# A nanobody interface on a *Schumannella* cupin

The surface covered by this nanobody lies mostly near the N-terminus of a quercetin dioxygenase-like cupin family protein from *Schumannella*. It comprises a short helix, a strand with exposed backbone, the adjoining loops and an acidic patch from the far end of the chain. All structures and effects on binding described here are computed by a predictive model, not measured.

Target sequence: MSIFDLIAAAPDPARADLFVTPELILRSRGFEPGGSLRKHVHSHLDEVFIGLLGETTVYAGDAVIRLGVGETHVVPRGIPHEIRNESDAPSRLAIVKSPGDDDDTEWL

Starting nanobody: EVQLVESGGGLVQPGGSLRLSCAASGRTSSIVVMAWFRQAPGQEREFVAGIIWSGSTTLYADSVRGRFTNSRDNSKNTLYLQMNSLRAEDTAVYYCAAGLYFSIVLVRYEGGYDYWGQGTLVTVSS

Co-folded model of the target and the binder:
């Protein structure tokens, strides 16, 4: 099964949990044009962002990373980041968090 | 080790309501997903409803969507299944299950779960 088949099976495809353990979360988020995920930071987990569709921009510390399909970036713990779809088409990321602690989020 | 104990089963008329509870004990902090399955006579166990720790996401079998509500109290180790508008087809032994990991491809299958209760009987009959 492709990751897109798994996303379609989720109860909320816009924020789809695909695999969750104490050690790892695999999730996907879709963004409409102009959509965003507010700035936040994780104290104890690292995140990996992988482009699945369109182009999504990740602002991480001082860096600006544009992720097209297959492009990947790691945001280490302690680095504030914000995610935006600044394009005119839908976009999507795969997101890996390690460890798998969804409560480790401080909104800024 | 996790132990699961279901309660709340009984005899109810069609159109009625019933609330099932599943009390978890032991190493409950390692549970990532909990679910209800049911088994009618001569049938395999089938998925009814699940709840995922991450984002408190709930999943339902199509046959119960809109009639059953799965919920969990964050301060308790108890899973609830509120069953409304019950039908004769809902007659089954209901099992609580808990898993140490969640997988979207396995959530609806017995193999996706590590611990099981002994079951509670729900009979929907006139």
């Amino acid at each position: 099964m492709s990751i897109f088949d798994l996303i379609a099976a989720a109860p909320d495809p816009a924020r789809a949990d695909l695999f969750v353990t104490p050690e790892l979360i695999l999730r996907s988020r879709g963004f409409e044009p102009g959509g965003s995920l507010r700035k936040h930071v994780h104290s104890h987990l690292d995140e990996v962002f992988i482009g699945l569709l369109g182009e999504t921009t990740v602002y991480a510390g001082d860096a600006v990373i544009r992720l097209g399909v297959g492009e990947t970036h790691v945001v280490p713990r302690g680095i504030p980041h914000e995610i935006r779809n600044e394009s005119d088409a839908p976009s999507r990321l795969a997101i890996v968090k390690s460890p798998g602690d969804d409560d480790d989020t401080e909104w800024l | 080790e996790v132990q699961l104990v279901e309660s709340g089963g009984g005899l109810v008329q069609p159109g009625g309501s019933l609330r099932l509870s599943c009390a978890a004990s032991g190493r409950t902090s390692s549970i990532v997903v909990m679910a209800w399955f049911r088994q009618a006579p001569g049938q395999e166990r089938e998925f009814v409803a699940g709840i995922i720790w991450s984002g408190s996401t709930t999943l339902y079998a199509d046959s119960v969507r809109g009639r059953f509500t799965n919920s969990r109290d964050n301060s308790k180790n108890t899973l609830y299944l509120q069953m409304n508008s019950l039908r004769a087809e809902d007659t089954a032994v209901y099992y609580c299950a808990a898993g140490l990991y969640f997988s979207i491809v396995l959530v609806r299958y017995e193999g996706g779960y590590d611990y099981w209760g002994q079951g509670t009987l729900v009979t929907v009959s006139s």

Residues are numbered sequentially along each chain, without an antibody numbering scheme. Initially, the binder's CDR3 runs along the target strand, with F102 and I104 forming backbone hydrogen bonds to target V20 and L18, respectively. CDR1 and CDR2 flank this pairing. Every substitution is in the binder, and each variant is built on and compared with the incumbent, the best design so far.

## CDR2 and the strand pairing

In V32I/S54R/L59K/L100F, the replaced V32 rests on target V20, S54 hydrogen-bonds to target R27 and D102, L59 lies against target P11, and L100 grazes target P22. The variant is predicted to bind less tightly than the incumbent. It has no reliable pose, so the cause is unresolved.

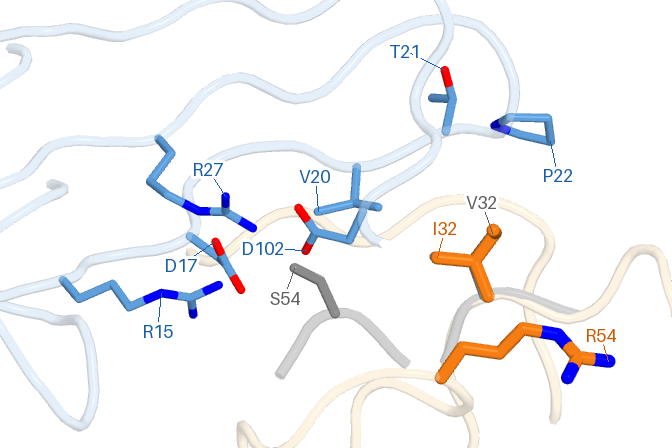
S54R and V32I on the earlier design's pose near target V20, R27 and D102, with old side chains gray, new ones orange and target residues blue. Only one of the repeated predictions is pictured each time, with dashes for its possible hydrogen bonds; the text goes by what most predictions agree on, which may be fewer bonds.

S54D/G55N replaces the same serine and a glycine that brushes target R15 and D102. Probably, it leaves the binder holding the target far less tightly. No dependable pose emerges; an aspartate beside target D102 may suffer charge repulsion.

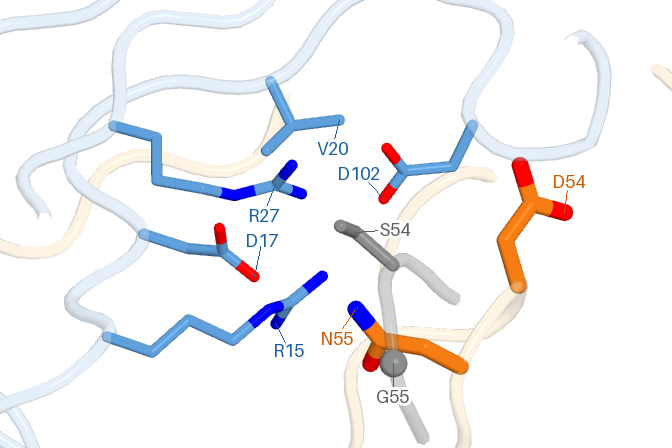
S54D and G55N on the earlier design's pose, near target R15, R27 and D102.

S103I/I104M alters CDR3, where S103 meets target F19 and I104 nestles among target L6, A9, A10 and L18. With these substitutions, the target is expected to find the binder a much looser partner. The pose is uncertain, but flexible methionine may fill that hydrophobic site less well than branched isoleucine.

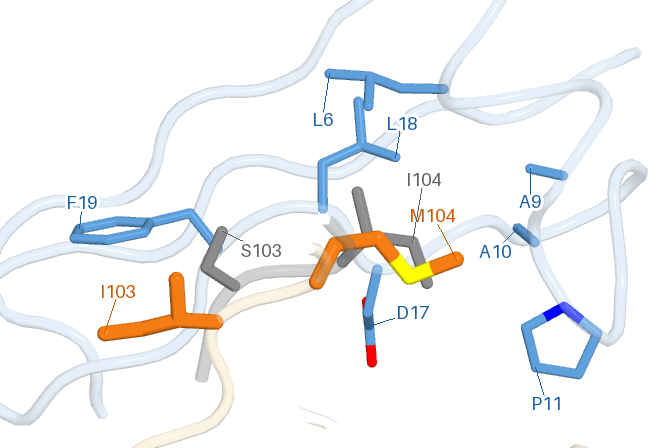
I104M and S103I beside target L6, A9, L18 and F19.

S54K/S103F exchanges the serines facing target R27 and D102 and target F19. Predicted binding is improved, and the variant becomes the incumbent. K54 gives up the hydrogen bonds and only skims target D103, whereas F103 contacts both target L6 and F19. The added hydrophobic burial is a plausible explanation, although neither substitution is tested alone.

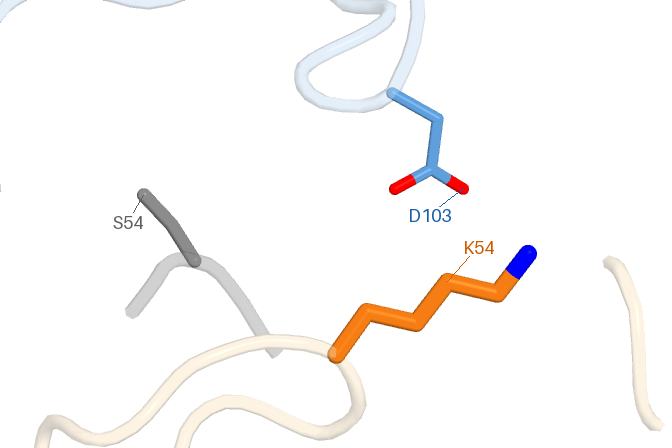
S54K near target D103, with the old binder laid onto the new pose.

I52L/L59Q/Y101F/I104R changes residues that touch, in order, target D17, P11, T21 with P22, and the hydrophobic site around L18. There is reason to expect much weaker binding. The model cannot place the variant with confidence, though burying arginine among nonpolar groups is likely to be costly.

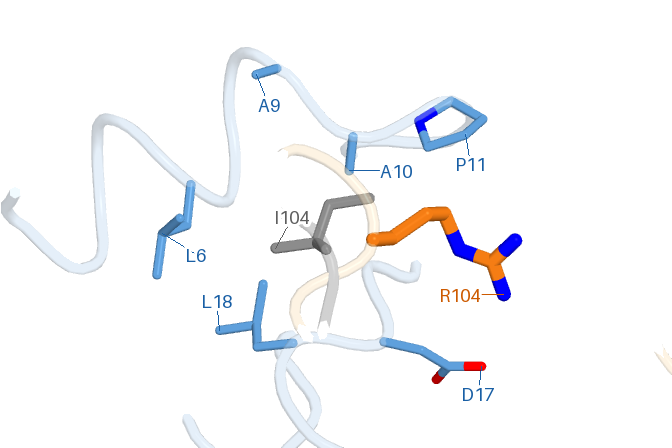
I104R among target L6, A9, A10 and L18.

## Around target D17 and F19

In I52T/K54H/S56M/Y101I, the outgoing I52 contacts target D17, K54 skims target D103, S56 has no stable partner, and Y101 covers target T21 and P22. The computed complex is tighter than the incumbent's, and all four substitutions are retained. T52 hydrogen-bonds to target D17, and the unchanged T57 now bonds to that residue's backbone. H54 lies against target D102 and D103, hydrogen-bonding to the latter, while M56 reaches target R15 and I101 spans target F19 and T21. Better pairing of the target's carboxylates may contribute, but the credit is collective.

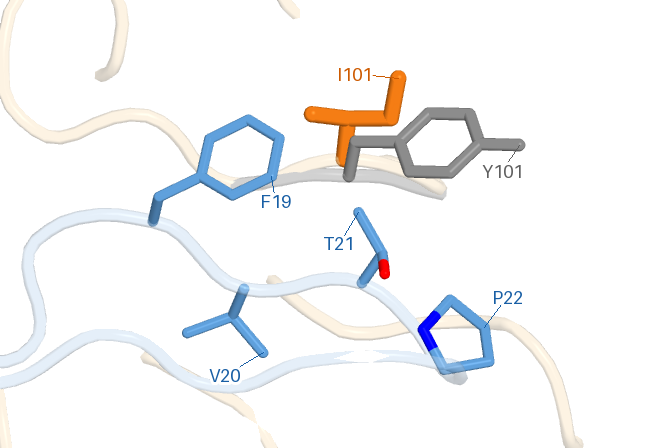
Y101I beside target F19, T21 and P22.

S30T/G55L/L59E/L100I replaces S30 and L100, both in light contact around target P22, the uncontacted G55, and L59 on target P11. This probably loosens binding greatly. No trustworthy pose is available, but the CDR2 turn may need glycine's flexibility, and glutamate is a poor match for a proline ring.

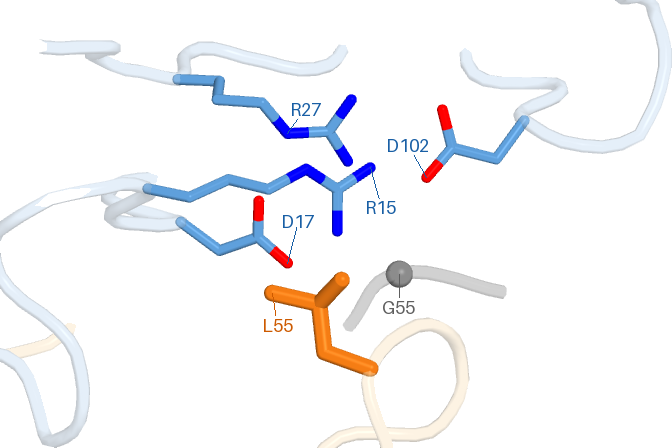
G55L near target R15, D17, R27 and D102.

T52S/L59R/I101R/F103A alters the binder's contacts with target D17, P11, F19 with T21, and L6 with F19, respectively. The target is predicted to find this variant a far looser partner. Its placement is unreliable; stripping nonpolar cover from target F19 is one possible cause.

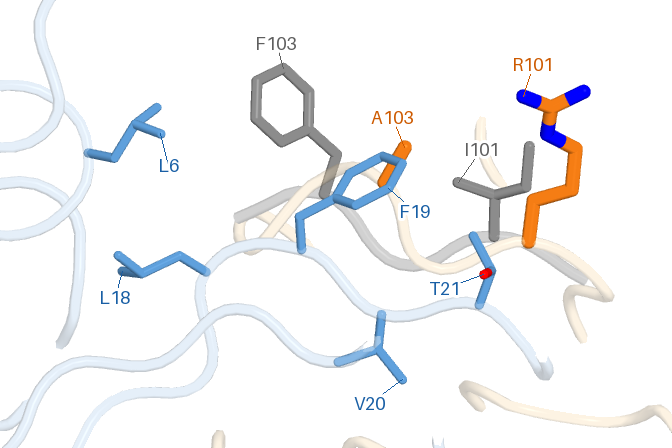
I101R and F103A on the earlier design's pose, near target L6, F19 and T21.

S30L/G55L/T58Y/V105F enlarges G55, the light contacts of S30 and T58 with target P22 and P11, and V105, which touches target M1. Modelled binding is severely impaired. Without a credible pose, crowding is only a conjecture.

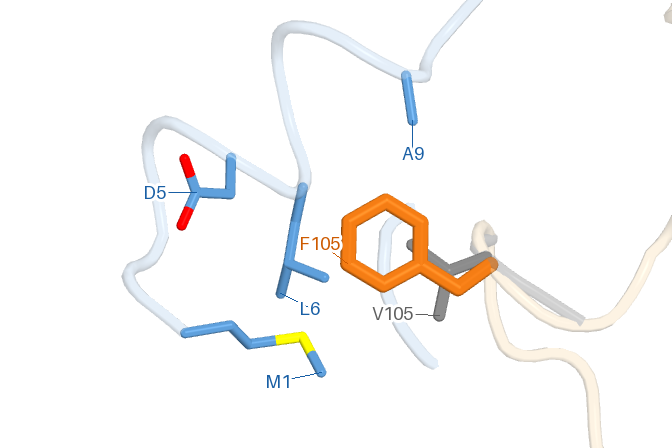
V105F near target M1, D5, L6 and A9.

## The CDR3 side chains and their neighbours

F102L/V105L changes that valine and the phenylalanine lying along target D17 to V20. Binding can be expected to become much weaker. L105 adds contact with target L6, but L102 loses target L18 and F19 despite keeping its backbone bond, and binder V32 leaves target T21 and P22. Leucine appears too small to replace the ring.

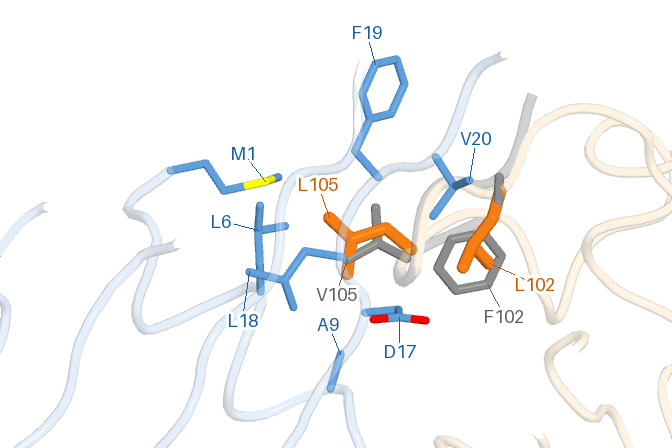
F102L and V105L beside target M1, L6 and the strand from D17 to V20.

H54Y/M56N/I101L/F103Y replaces the binder's partners for target D102 and D103, for R15, and, at the two CDR3 positions, for L6, F19 and T21. The predicted complex is less tight than the incumbent's. L101 and Y103 keep the same neighbours, but Y54 makes no hydrogen bond to target D103, N56 leaves target R15, and T52 and T57 lose their bonds to target D17. The loss therefore seems to arise in CDR2.

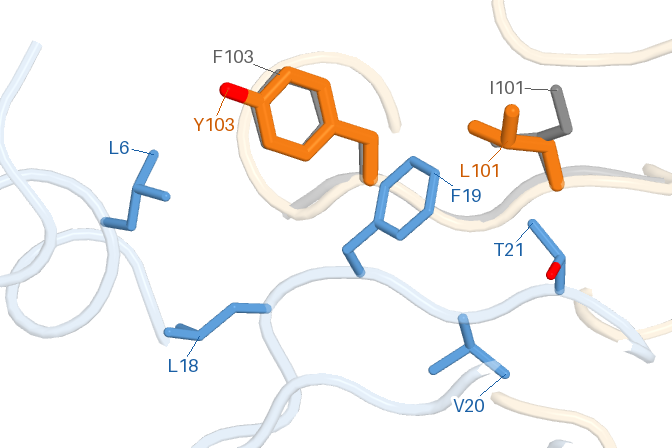
F103Y and I101L beside target L6, F19 and T21.

V32K/G55A changes the valine on target V20, T21 and P22, and the glycine with no lasting contact. The binder probably holds the target far less tightly as a result. K32 keeps those neighbours and adds a hydrogen bond to the backbone of target G100, A55 remains unengaged, and binder F102 slips off target F19. These contacts hardly explain so large a loss; a partly buried charge or a strained turn might.

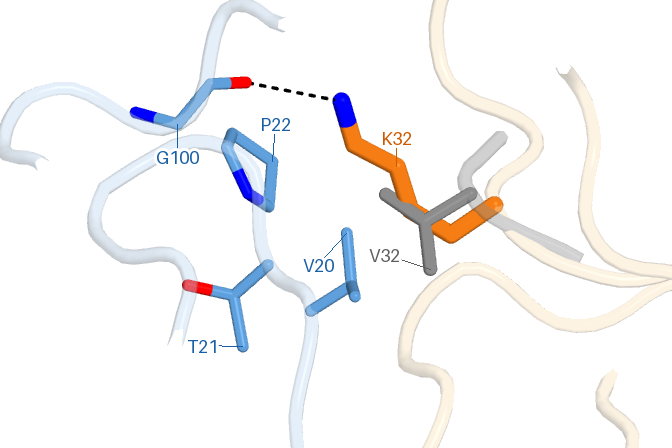
V32K near target V20, T21, P22 and G100.

L59I/F102L alters the leucine on target P11 and the phenylalanine along the strand. The target is expected to find it a much looser partner. I59 retains target P11, but L102 again loses target L18 and F19, V32 again withdraws from target T21 and P22, and T52 loses its bond to target D17. The recurring pattern suggests that the ring helps seat the neighbouring loops.

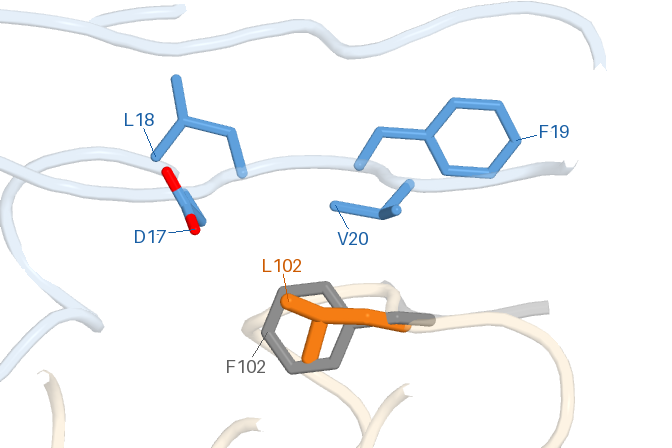
F102L against target D17, L18, F19 and V20.

## The rim and the aromatic contacts

S30N/G112S replaces a CDR1 serine that grazes target P22 and a CDR3 glycine with no persistent contact. Predicted binding is improved, and this variant becomes the incumbent. N30 settles against target P22, while S112 stays unengaged. Fuller coverage of the proline may help, but an indirect effect of S112 on CDR3 cannot be excluded.

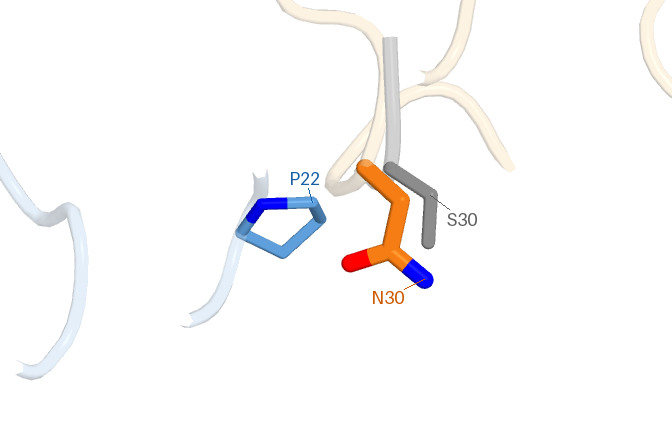
S30N beside target P22.

T57S/F102Y modifies T57, which touches target D17 and bonds to its backbone, and F102, now resting on target D17, L18 and V20. There is reason to expect weaker binding. Y102 keeps its contacts and bonds to the backbone of target D17, but S57 retains only a hydrogen bond to that residue and T52 disengages. The new hydroxyl may disturb the threonines' arrangement, or the missing methyl group may matter.

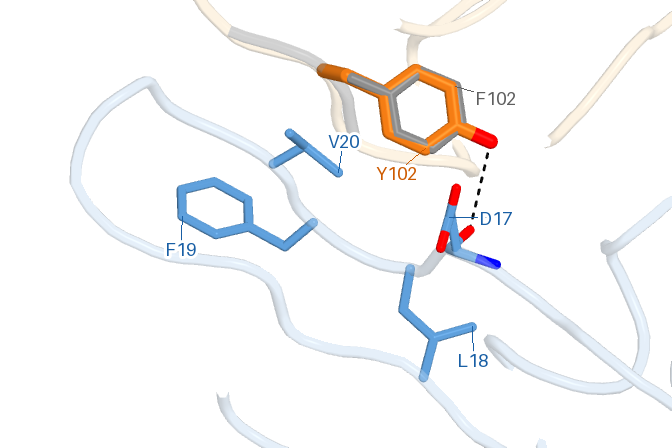
F102Y against target D17, L18, F19 and V20.

I101F/F103M exchanges the residues flanking target F19, which also reach target T21 and L6, respectively. The modelled complex is less tight than the incumbent's. F101 touches only target F19, and M103 merely brushes target L18, so reduced hydrophobic coverage is the likely reason.

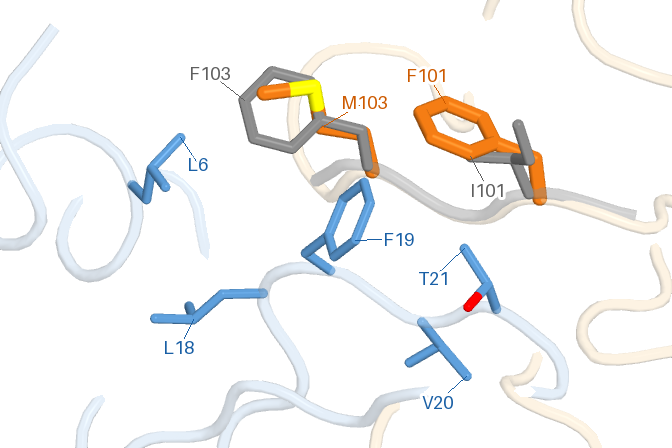
I101F and F103M near target L6, L18, F19 and T21.

## The assembled interface

The best design carries S30N/I52T/S54H/S56M/Y101I/S103F/G112S. It has a confidently modelled interface and is predicted to bind far better than the starting nanobody.

Final sequence: EVQLVESGGGLVQPGGSLRLSCAASGRTSNIVVMAWFRQAPGQEREFVAGITWHGMTTLYADSVRGRFTNSRDNSKNTLYLQMNSLRAEDTAVYYCAAGLIFFIVLVRYEGSYDYWGQGTLVTVSS

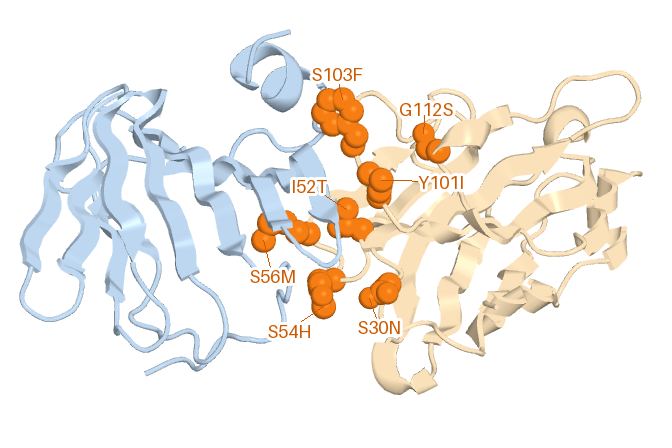
The final complex, with the target pale blue, the binder pale orange and side chains that differ from the start as orange spheres.

The predictions favor a hydrophobic CDR3 paired with the target strand. Binder F102 and I104 supply the backbone bonds, with an aromatic ring along the strand and a branched aliphatic side chain against the helix. I101 and F103 cover target F19, and V105 meets target M1 and L6. In CDR2, the preferred arrangement has threonines at 52 and 57 for target D17, histidine at 54 for target D102 and D103, and methionine at 56 across target R15, D17 and R27. At the rim, binder L59 covers target P11, while N30 and V32 cover target P22.

The predictions disfavor leucine at binder position 102, replacement of G55 or I104, an acid at 54, and charged side chains at 32, 59 or 101. Because every variant combines substitutions, these preferences remain inferences, with the repeated behaviour of F102L offering the clearest structural support.